# Shaping a Nanobody Interface Against a YhdB-like Protein

The target is a YhdB-like protein from Bacillus, possibly a single domain of it.

Target sequence: MIDNIEEKKNAFFAFLVEKVLFECYLRETTCLEEKAVYEKFIALYDKELQRLNYELAIASLKEERVNL

Starting nanobody (VHH): EVQLVESGGGLVQPGGSLRLSCAASGFTLRRKLMSWVRQAPGKGLEWIGRILARLYIDYNPSLKSLVTISRDNSKNTLYLQMNSLRAEDTATYYCARDRLSNVWSRNPLGGIEYWGQGTTVTVSS

The predicted pose of the binder on its target:
Amino acid sequence: MIDNIEEKKNAFFAFLVEKVLFECYLRETTCLEEKAVYEKFIALYDKELQRLNYELAIASLKEERVNL
Amino acid sequence: EVQLVESGGGLVQPGGSLRLSCAASGFTLRRKLMSWVRQAPGKGLEWIGRILARLYIDYNPSLKSLVTISRDNSKNTLYLQMNSLRAEDTATYYCARDRLSNVWSRNPLGGIEYWGQGTTVTVSS
């Protein structure tokens, strides 16, 4: 149970790092086609981060019930 | 200059597994769309898959169960893991750098910028 939460936290951080990298690439490029790719991937990462954040909240509530 | 050097090919028995490597130089692999492509003797090119990010690894549906694409950004190296190999998997396997805009394309072979020289895999009993 703790390992499952820790795996989700590690995945969340890894996706956040990749989102930040795409944000950096977006600021560096002057190519419109590249901008479109980076913008879509940033949006994809935002959706995945939101989903993982929800899953972490649910896992934390289950852990609290077990430890009571 | 841009170079892609594949390695890890050779002779393998049916049912076996093999991991191919592609060492990239002259650019940062993490920023680019990268593909694996193969060509069986006497046949056309067959696209295997491509990777840009953890959330974008796109596979040929017919090969998806047999292959896994990964990369090690610290080594600037792309990998192709192949499992449960059959005689029809005998081919020259190429690492390729794809145009970034091809991430939207349904014609994955149409925008490849650079090709490696290939590594030959032979699956034979």

The site is helical. It combines hydrophobic and aromatic target residues, including Phe15, Phe22, Tyr25, Val37, Tyr38, Phe41 and Tyr45, with acidic ones such as Glu18, Glu28, Glu33 and Glu34. The starting binder meets it with all three binding loops, CDR1, CDR2 and CDR3. Numbering runs sequentially along each chain, without an antibody scheme.

Each variant makes substitutions in the best binder so far, the incumbent, and is compared with it. All structures and effects come from computational predictions, not measurements.

## 1. R54N/L55F/L100M

In CDR2, Arg54 forms a salt bridge with target Glu18, and Leu55 lies against target Phe15, Leu44, Tyr45 and Glu48. In CDR3, Leu100 touches target Glu34, Val37 and Tyr38.

Predicted affinity decreases, and the variant cannot be placed reliably on the target. Losing the arginine's charge may contribute, but the three effects cannot be separated.

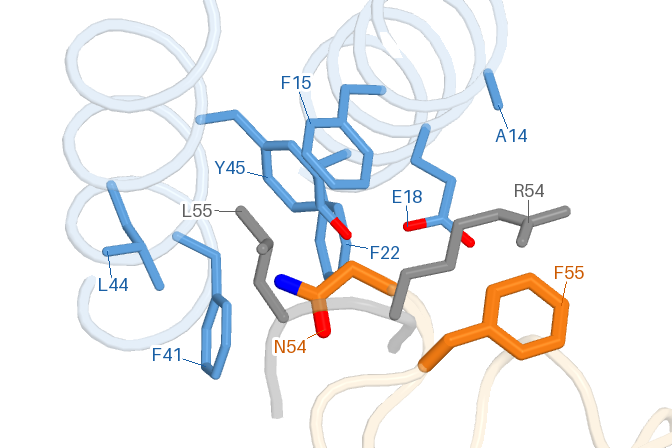
R54N/L55F overlaid on the incumbent's pose near target Phe15, Glu18 and Tyr45, with old side chains gray, new ones orange and target residues blue. Throughout, dashed lines are the polar contacts of just the one model drawn; the text follows the consensus of the predictions, so the two can differ.

## 2. L100V

This substitution shortens binder Leu100, which rests on target Glu34, Val37 and Tyr38.

Predicted binding is improved, so the variant becomes the incumbent. Valine keeps the contacts with target Val37 and Tyr38. Elsewhere, binder Arg30 and Leu55 gain hydrogen bonds to target Tyr25 and Tyr45 respectively, and binder Arg71 pairs with target Glu18, although binder Ser101 loses its hydrogen bond to target Glu33. The smaller side chain may let the whole nanobody settle differently.

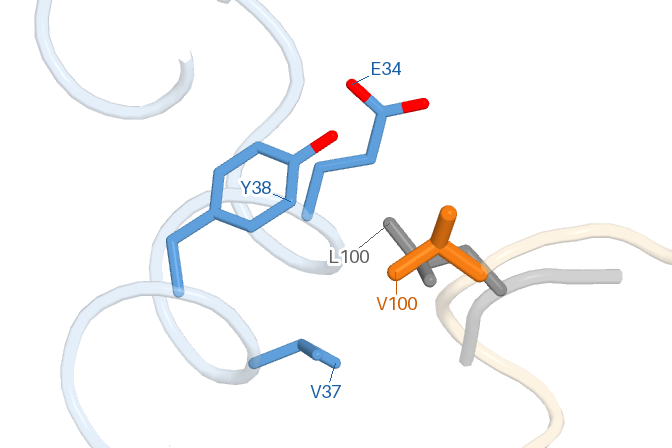
L100V beside target Glu34, Val37 and Tyr38.

## 3. R30I/R54K/Y56W

Arg30 of CDR1 touches target Leu21 and hydrogen-bonds to Tyr25. In CDR2, Arg54 lies along target Ala14, Phe15 and Glu18, while Tyr56 meets target Phe41.

The predicted effect is negative. Ile30 contacts target Glu18, Leu21 and Tyr25, and the other two new residues keep their predecessors' partners. The cost may lie in the hydrogen bonds lost from binder positions 30 and 55.

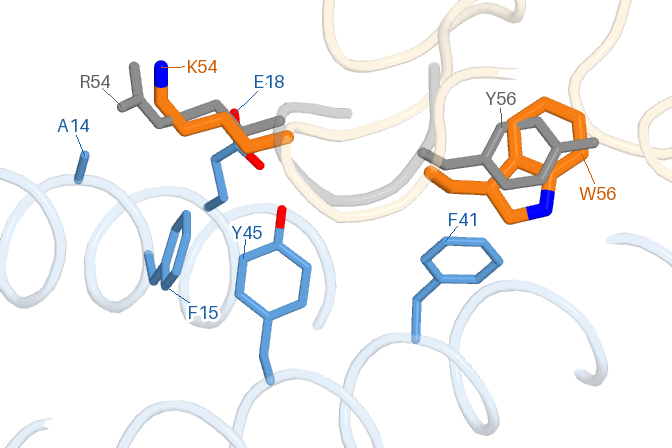
R54K/Y56W with target Phe15, Glu18 and Phe41.

## 4. R31F/A53M/L55W

Arg31 of CDR1 rests on target Tyr25 and pairs with Glu28. Binder Ala53 sits against target Phe22 and Tyr45, and binder Leu55 against target Phe15, Tyr45 and Glu48.

Predicted affinity is much lower, with no dependable model of the complex. Phenylalanine cannot keep the salt bridge, and two larger side chains may crowd CDR2.

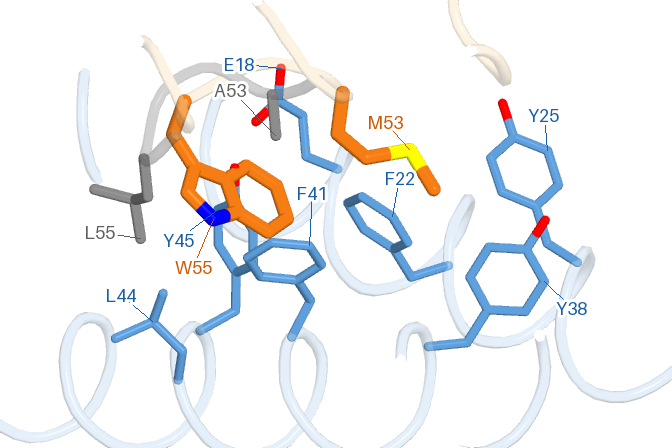
A53M/L55W overlaid on the incumbent's pose near target Phe22, Phe41 and Tyr45.

## 5. R30W/A53V/L55Y/V100I

Binder Arg30 contacts target Leu21 and Tyr25, binder Ala53 and Leu55 share target Tyr45, and binder Val100 meets target Val37 and Tyr38.

The combination is predicted to be damaging. Its binding geometry is uncertain, so no new contacts can be assigned. Every replacement adds bulk, which makes crowding a plausible cause.

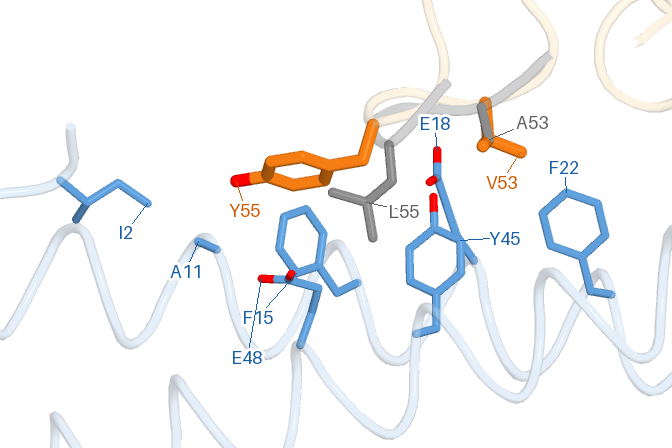
A53V/L55Y overlaid on the incumbent's pose near target Phe15, Phe22 and Tyr45.

## 6. V103Y

Val103 of CDR3, which touches target Val37 and Phe41, becomes a tyrosine.

Predicted affinity decreases sharply, and no trustworthy pose emerges. This substitution alone is responsible, perhaps because the loop as it stands, with bulky Trp104 next door, cannot accommodate another ring.

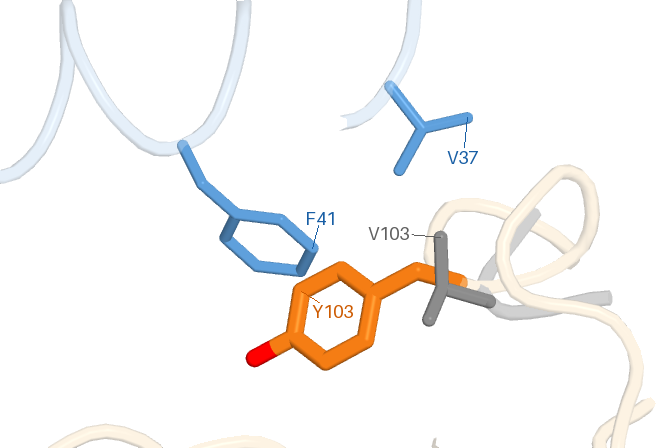
V103Y beside target Val37 and Phe41.

## 7. R31H/R54K/L55F/V100P

Binder Arg31 pairs with target Glu28, while binder Arg54 and Leu55 both make backbone hydrogen bonds with target Tyr45, the arginine also with Glu18. Binder Val100 rests on target Val37 and Tyr38.

Predicted binding is reduced. His31 reaches target Phe22 and Tyr38 but lacks the salt bridge, and Pro100 shifts to target Glu33 and Glu34. Lys54 only grazes the target, and neither it nor Phe55 keeps the backbone bonds. A loosened CDR2 probably helps outweigh the salt bridges gained elsewhere.

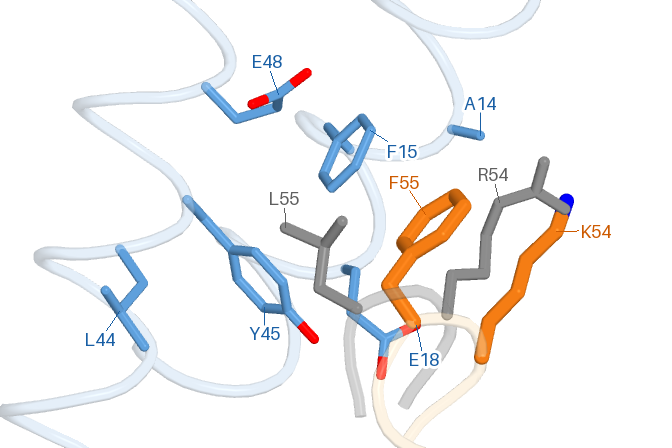
R54K/L55F with target Ala14, Phe15, Glu18 and Tyr45.

## 8. R30M/L52F/Y56L/S101A

Binder Arg30 contacts target Leu21 and Tyr25. In CDR2, Leu52 touches target Phe22 and Phe41, and Tyr56 shares the latter. Ser101 of CDR3 just brushes target Glu33 and Val37.

Predicted affinity increases, and all four substitutions are carried forward. Phe52 spans target Phe22, Val37, Tyr38 and Phe41, while Met30 lies across target Glu18, Leu21, Phe22 and Tyr25. Leu56 stays on target Phe41, and Ala101 meets target Glu33. Binder Lys32 and Arg99 also gain salt bridges to target Glu34 and Glu33 respectively. Fuller coverage of the aromatic surface is a likely reason, though no single substitution can take the credit.

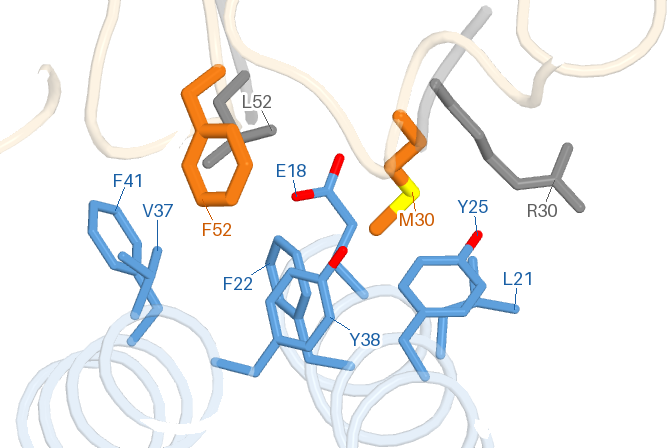
R30M/L52F among target Leu21, Phe22, Tyr25, Tyr38 and Phe41.

## 9. W104F

Trp104 of CDR3, lying against target Val37, Lys40 and Phe41, is exchanged for a smaller aromatic residue.

The substitution is predicted to be tolerated, with no clear gain, so the incumbent keeps tryptophan. Phe104 holds target Val37 and Lys40 but loses Phe41, suggesting that the larger ring system is dispensable.

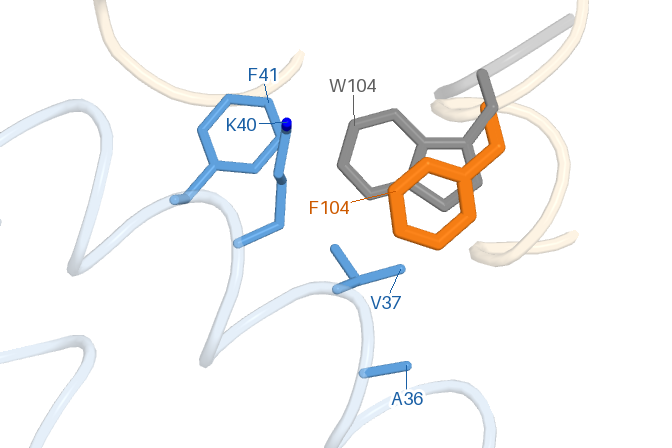
W104F next to target Val37, Lys40 and Phe41.

## 10. R31L/K32Q/V100W

Arg31 and Lys32 of CDR1 form salt bridges with target Glu28 and Glu34 respectively. Binder Val100 now sits against target Glu33, Glu34 and Val37.

The predicted effect is strongly negative, and the variant's placement is unresolved. Removing two positive charges that face glutamates could be costly, as could forcing tryptophan into a valine's space.

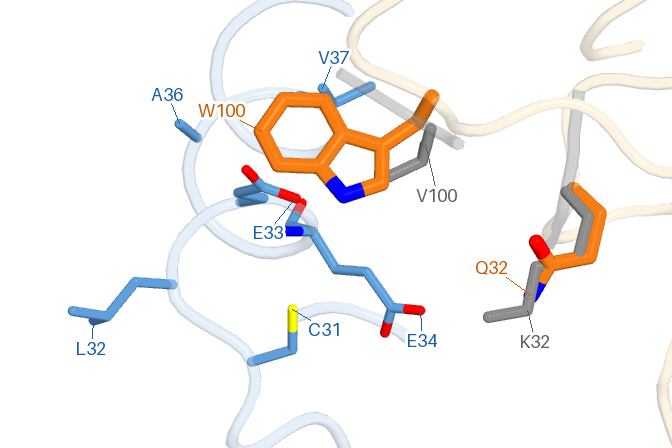
K32Q/V100W overlaid on the incumbent's pose near target Glu33, Glu34 and Val37.

## 11. M30R/A53S/V100L/A101S

Three binder positions revert to their starting residues: Met30, on the target patch around Leu21, and Val100 and Ala101, both against target Glu33. Binder Ala53, among target Phe22, Phe41 and Tyr45, acquires a hydroxyl.

Predicted binding is greatly reduced, and no reliable contacts can be read. Leucine at 100 is already disfavored by variant 2, and a polar serine may suit the aromatic surroundings poorly.

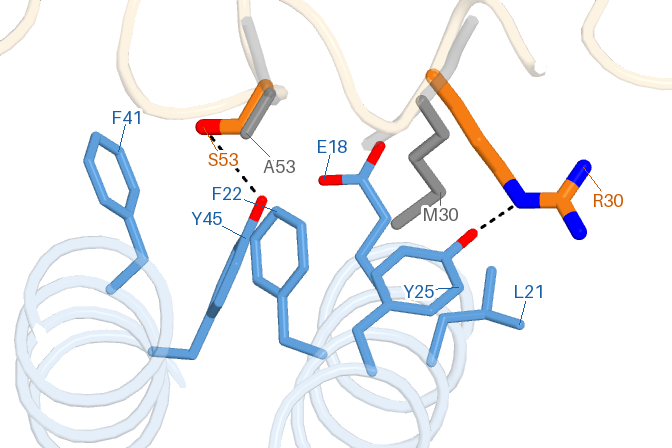
M30R/A53S with target Leu21, Phe22, Tyr25 and Tyr45.

## 12. R54A/L56F/N102D

Binder Arg54 runs along target Ala14, Phe15 and Glu18, and binder Leu56 touches target Phe41. Asn102 of CDR3 has no consistent partner.

Predicted affinity is lower. Ala54 preserves the backbone hydrogen bonds but packs only against target Phe15. Phe56 still meets target Phe41, and Asp102 remains unengaged. Lost arginine packing is a reasonable explanation, as is a more negative binder facing an acidic site.

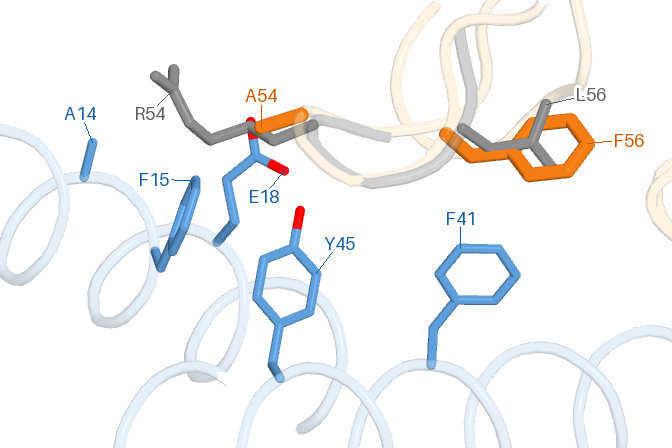
R54A/L56F beside target Phe15, Glu18 and Phe41.

## 13. R31F/A53W/V103Y

Each loop receives an aromatic residue. Binder Arg31 engages target Tyr25, Glu28 and Tyr38; binder Ala53 touches target Phe22, Phe41 and Tyr45; and binder Val103 meets target Val37 and Phe41.

This set is predicted to be severely damaging and yields no credible bound arrangement. As in variant 4, a salt bridge is removed while position 53 grows, and either may matter. The tyrosine's share is unknown.

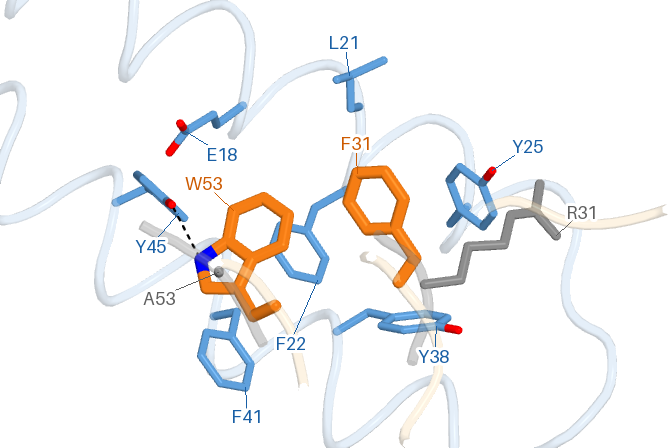
R31F/A53W among target Phe22, Tyr25, Tyr38 and Tyr45.

## 14. V100H

Histidine replaces binder Val100, which contacts target Glu33, Glu34 and Val37.

Predicted affinity decreases steeply, leaving the pose undetermined. Despite the nearby glutamates, this position appears to prefer a compact nonpolar group to a polar ring.

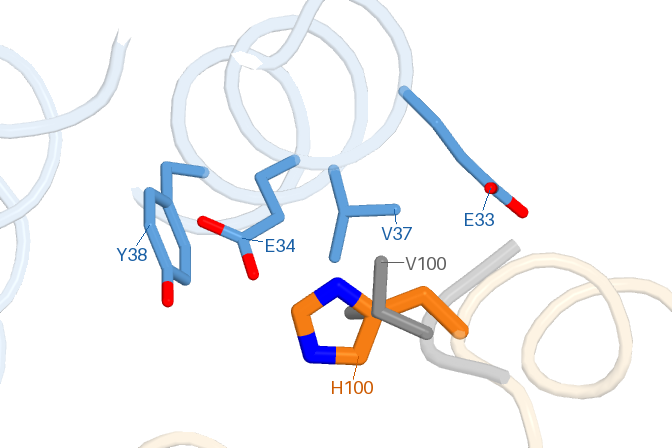
V100H with target Glu33, Glu34, Val37 and Tyr38.

## 15. G110D

Gly110 of CDR3, which makes no lasting contact with the target, becomes an aspartate.

Predicted binding is essentially unchanged, and the incumbent stays. The aspartate also finds no partner, so its charge is probably too far from the site to matter.

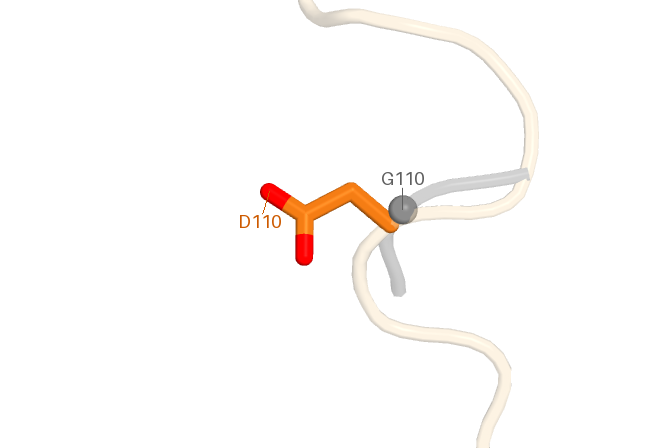
G110D, with no target residue close enough to draw.

## 16. V103Y/W104F/R106P

In CDR3, Val103 and Trp104 both touch target Val37 and Phe41, and the tryptophan also reaches target Lys40. Binder Arg106 has no stable contact.

The combination is predicted to be highly advantageous and becomes the incumbent. Tyr103 rests on target Phe41, and Phe104 covers target Val37, Lys40 and Phe41. In CDR2, Phe52 gains target Tyr25, Arg54 forms a salt bridge with target Glu18, and Leu55 recovers its backbone hydrogen bond with target Tyr45. Binder Met30 withdraws from target Glu18, Leu21 and Phe22.

In the earlier predictions, V103Y alone is very damaging, on an older incumbent, and W104F alone is neutral. The smaller ring at 104 may make room for tyrosine, or proline may reshape the loop. R106P is never tested alone, so the question remains open.

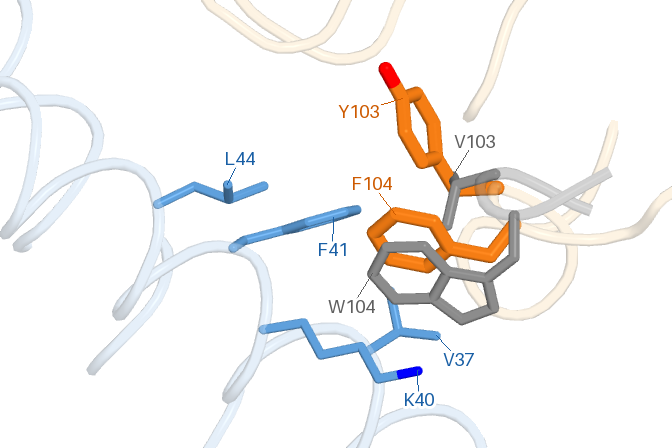
V103Y/W104F beside target Val37, Lys40, Phe41 and Leu44.

## What the target asks of a binder

Variant 16 is the best design overall. It carries R30M/L52F/Y56L/L100V/S101A/V103Y/W104F/R106P, and its predicted affinity is far higher than that of the starting nanobody.

Final sequence: EVQLVESGGGLVQPGGSLRLSCAASGFTLMRKLMSWVRQAPGKGLEWIGRIFARLLIDYNPSLKSLVTISRDNSKNTLYLQMNSLRAEDTATYYCARDRVANYFSPNPLGGIEYWGQGTTVTVSS

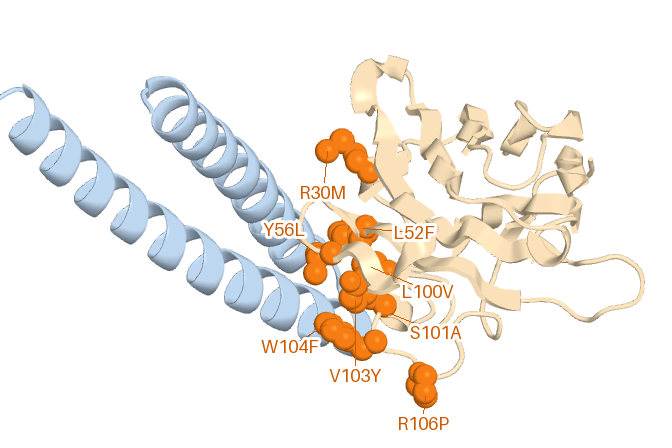
The whole final complex, with the target pale blue, the binder pale orange and side chains that differ from the start as orange spheres.

The predictions favor a hydrophobic center built around target Phe22 and Phe41. Binder Phe52 and Leu56 touch both rings, with a small alanine at 53 and a leucine at 55 alongside. In CDR3, they favor compact valine at 100 and an aromatic residue at 104. Tyrosine at 103 is favored only in the company of Phe104 and Pro106.

Around this center, the predictions favor keeping binder Arg31 and Arg54, which combine packing with salt bridges to target Glu28 and Glu18. Every variant replacing either has lower predicted affinity, although each also carries other substitutions. The same caveat applies to avoiding larger residues at binder position 53 and aromatic ones at 55. The most direct predicted warnings are against histidine or leucine at 100, and against placing tyrosine at 103 on its own.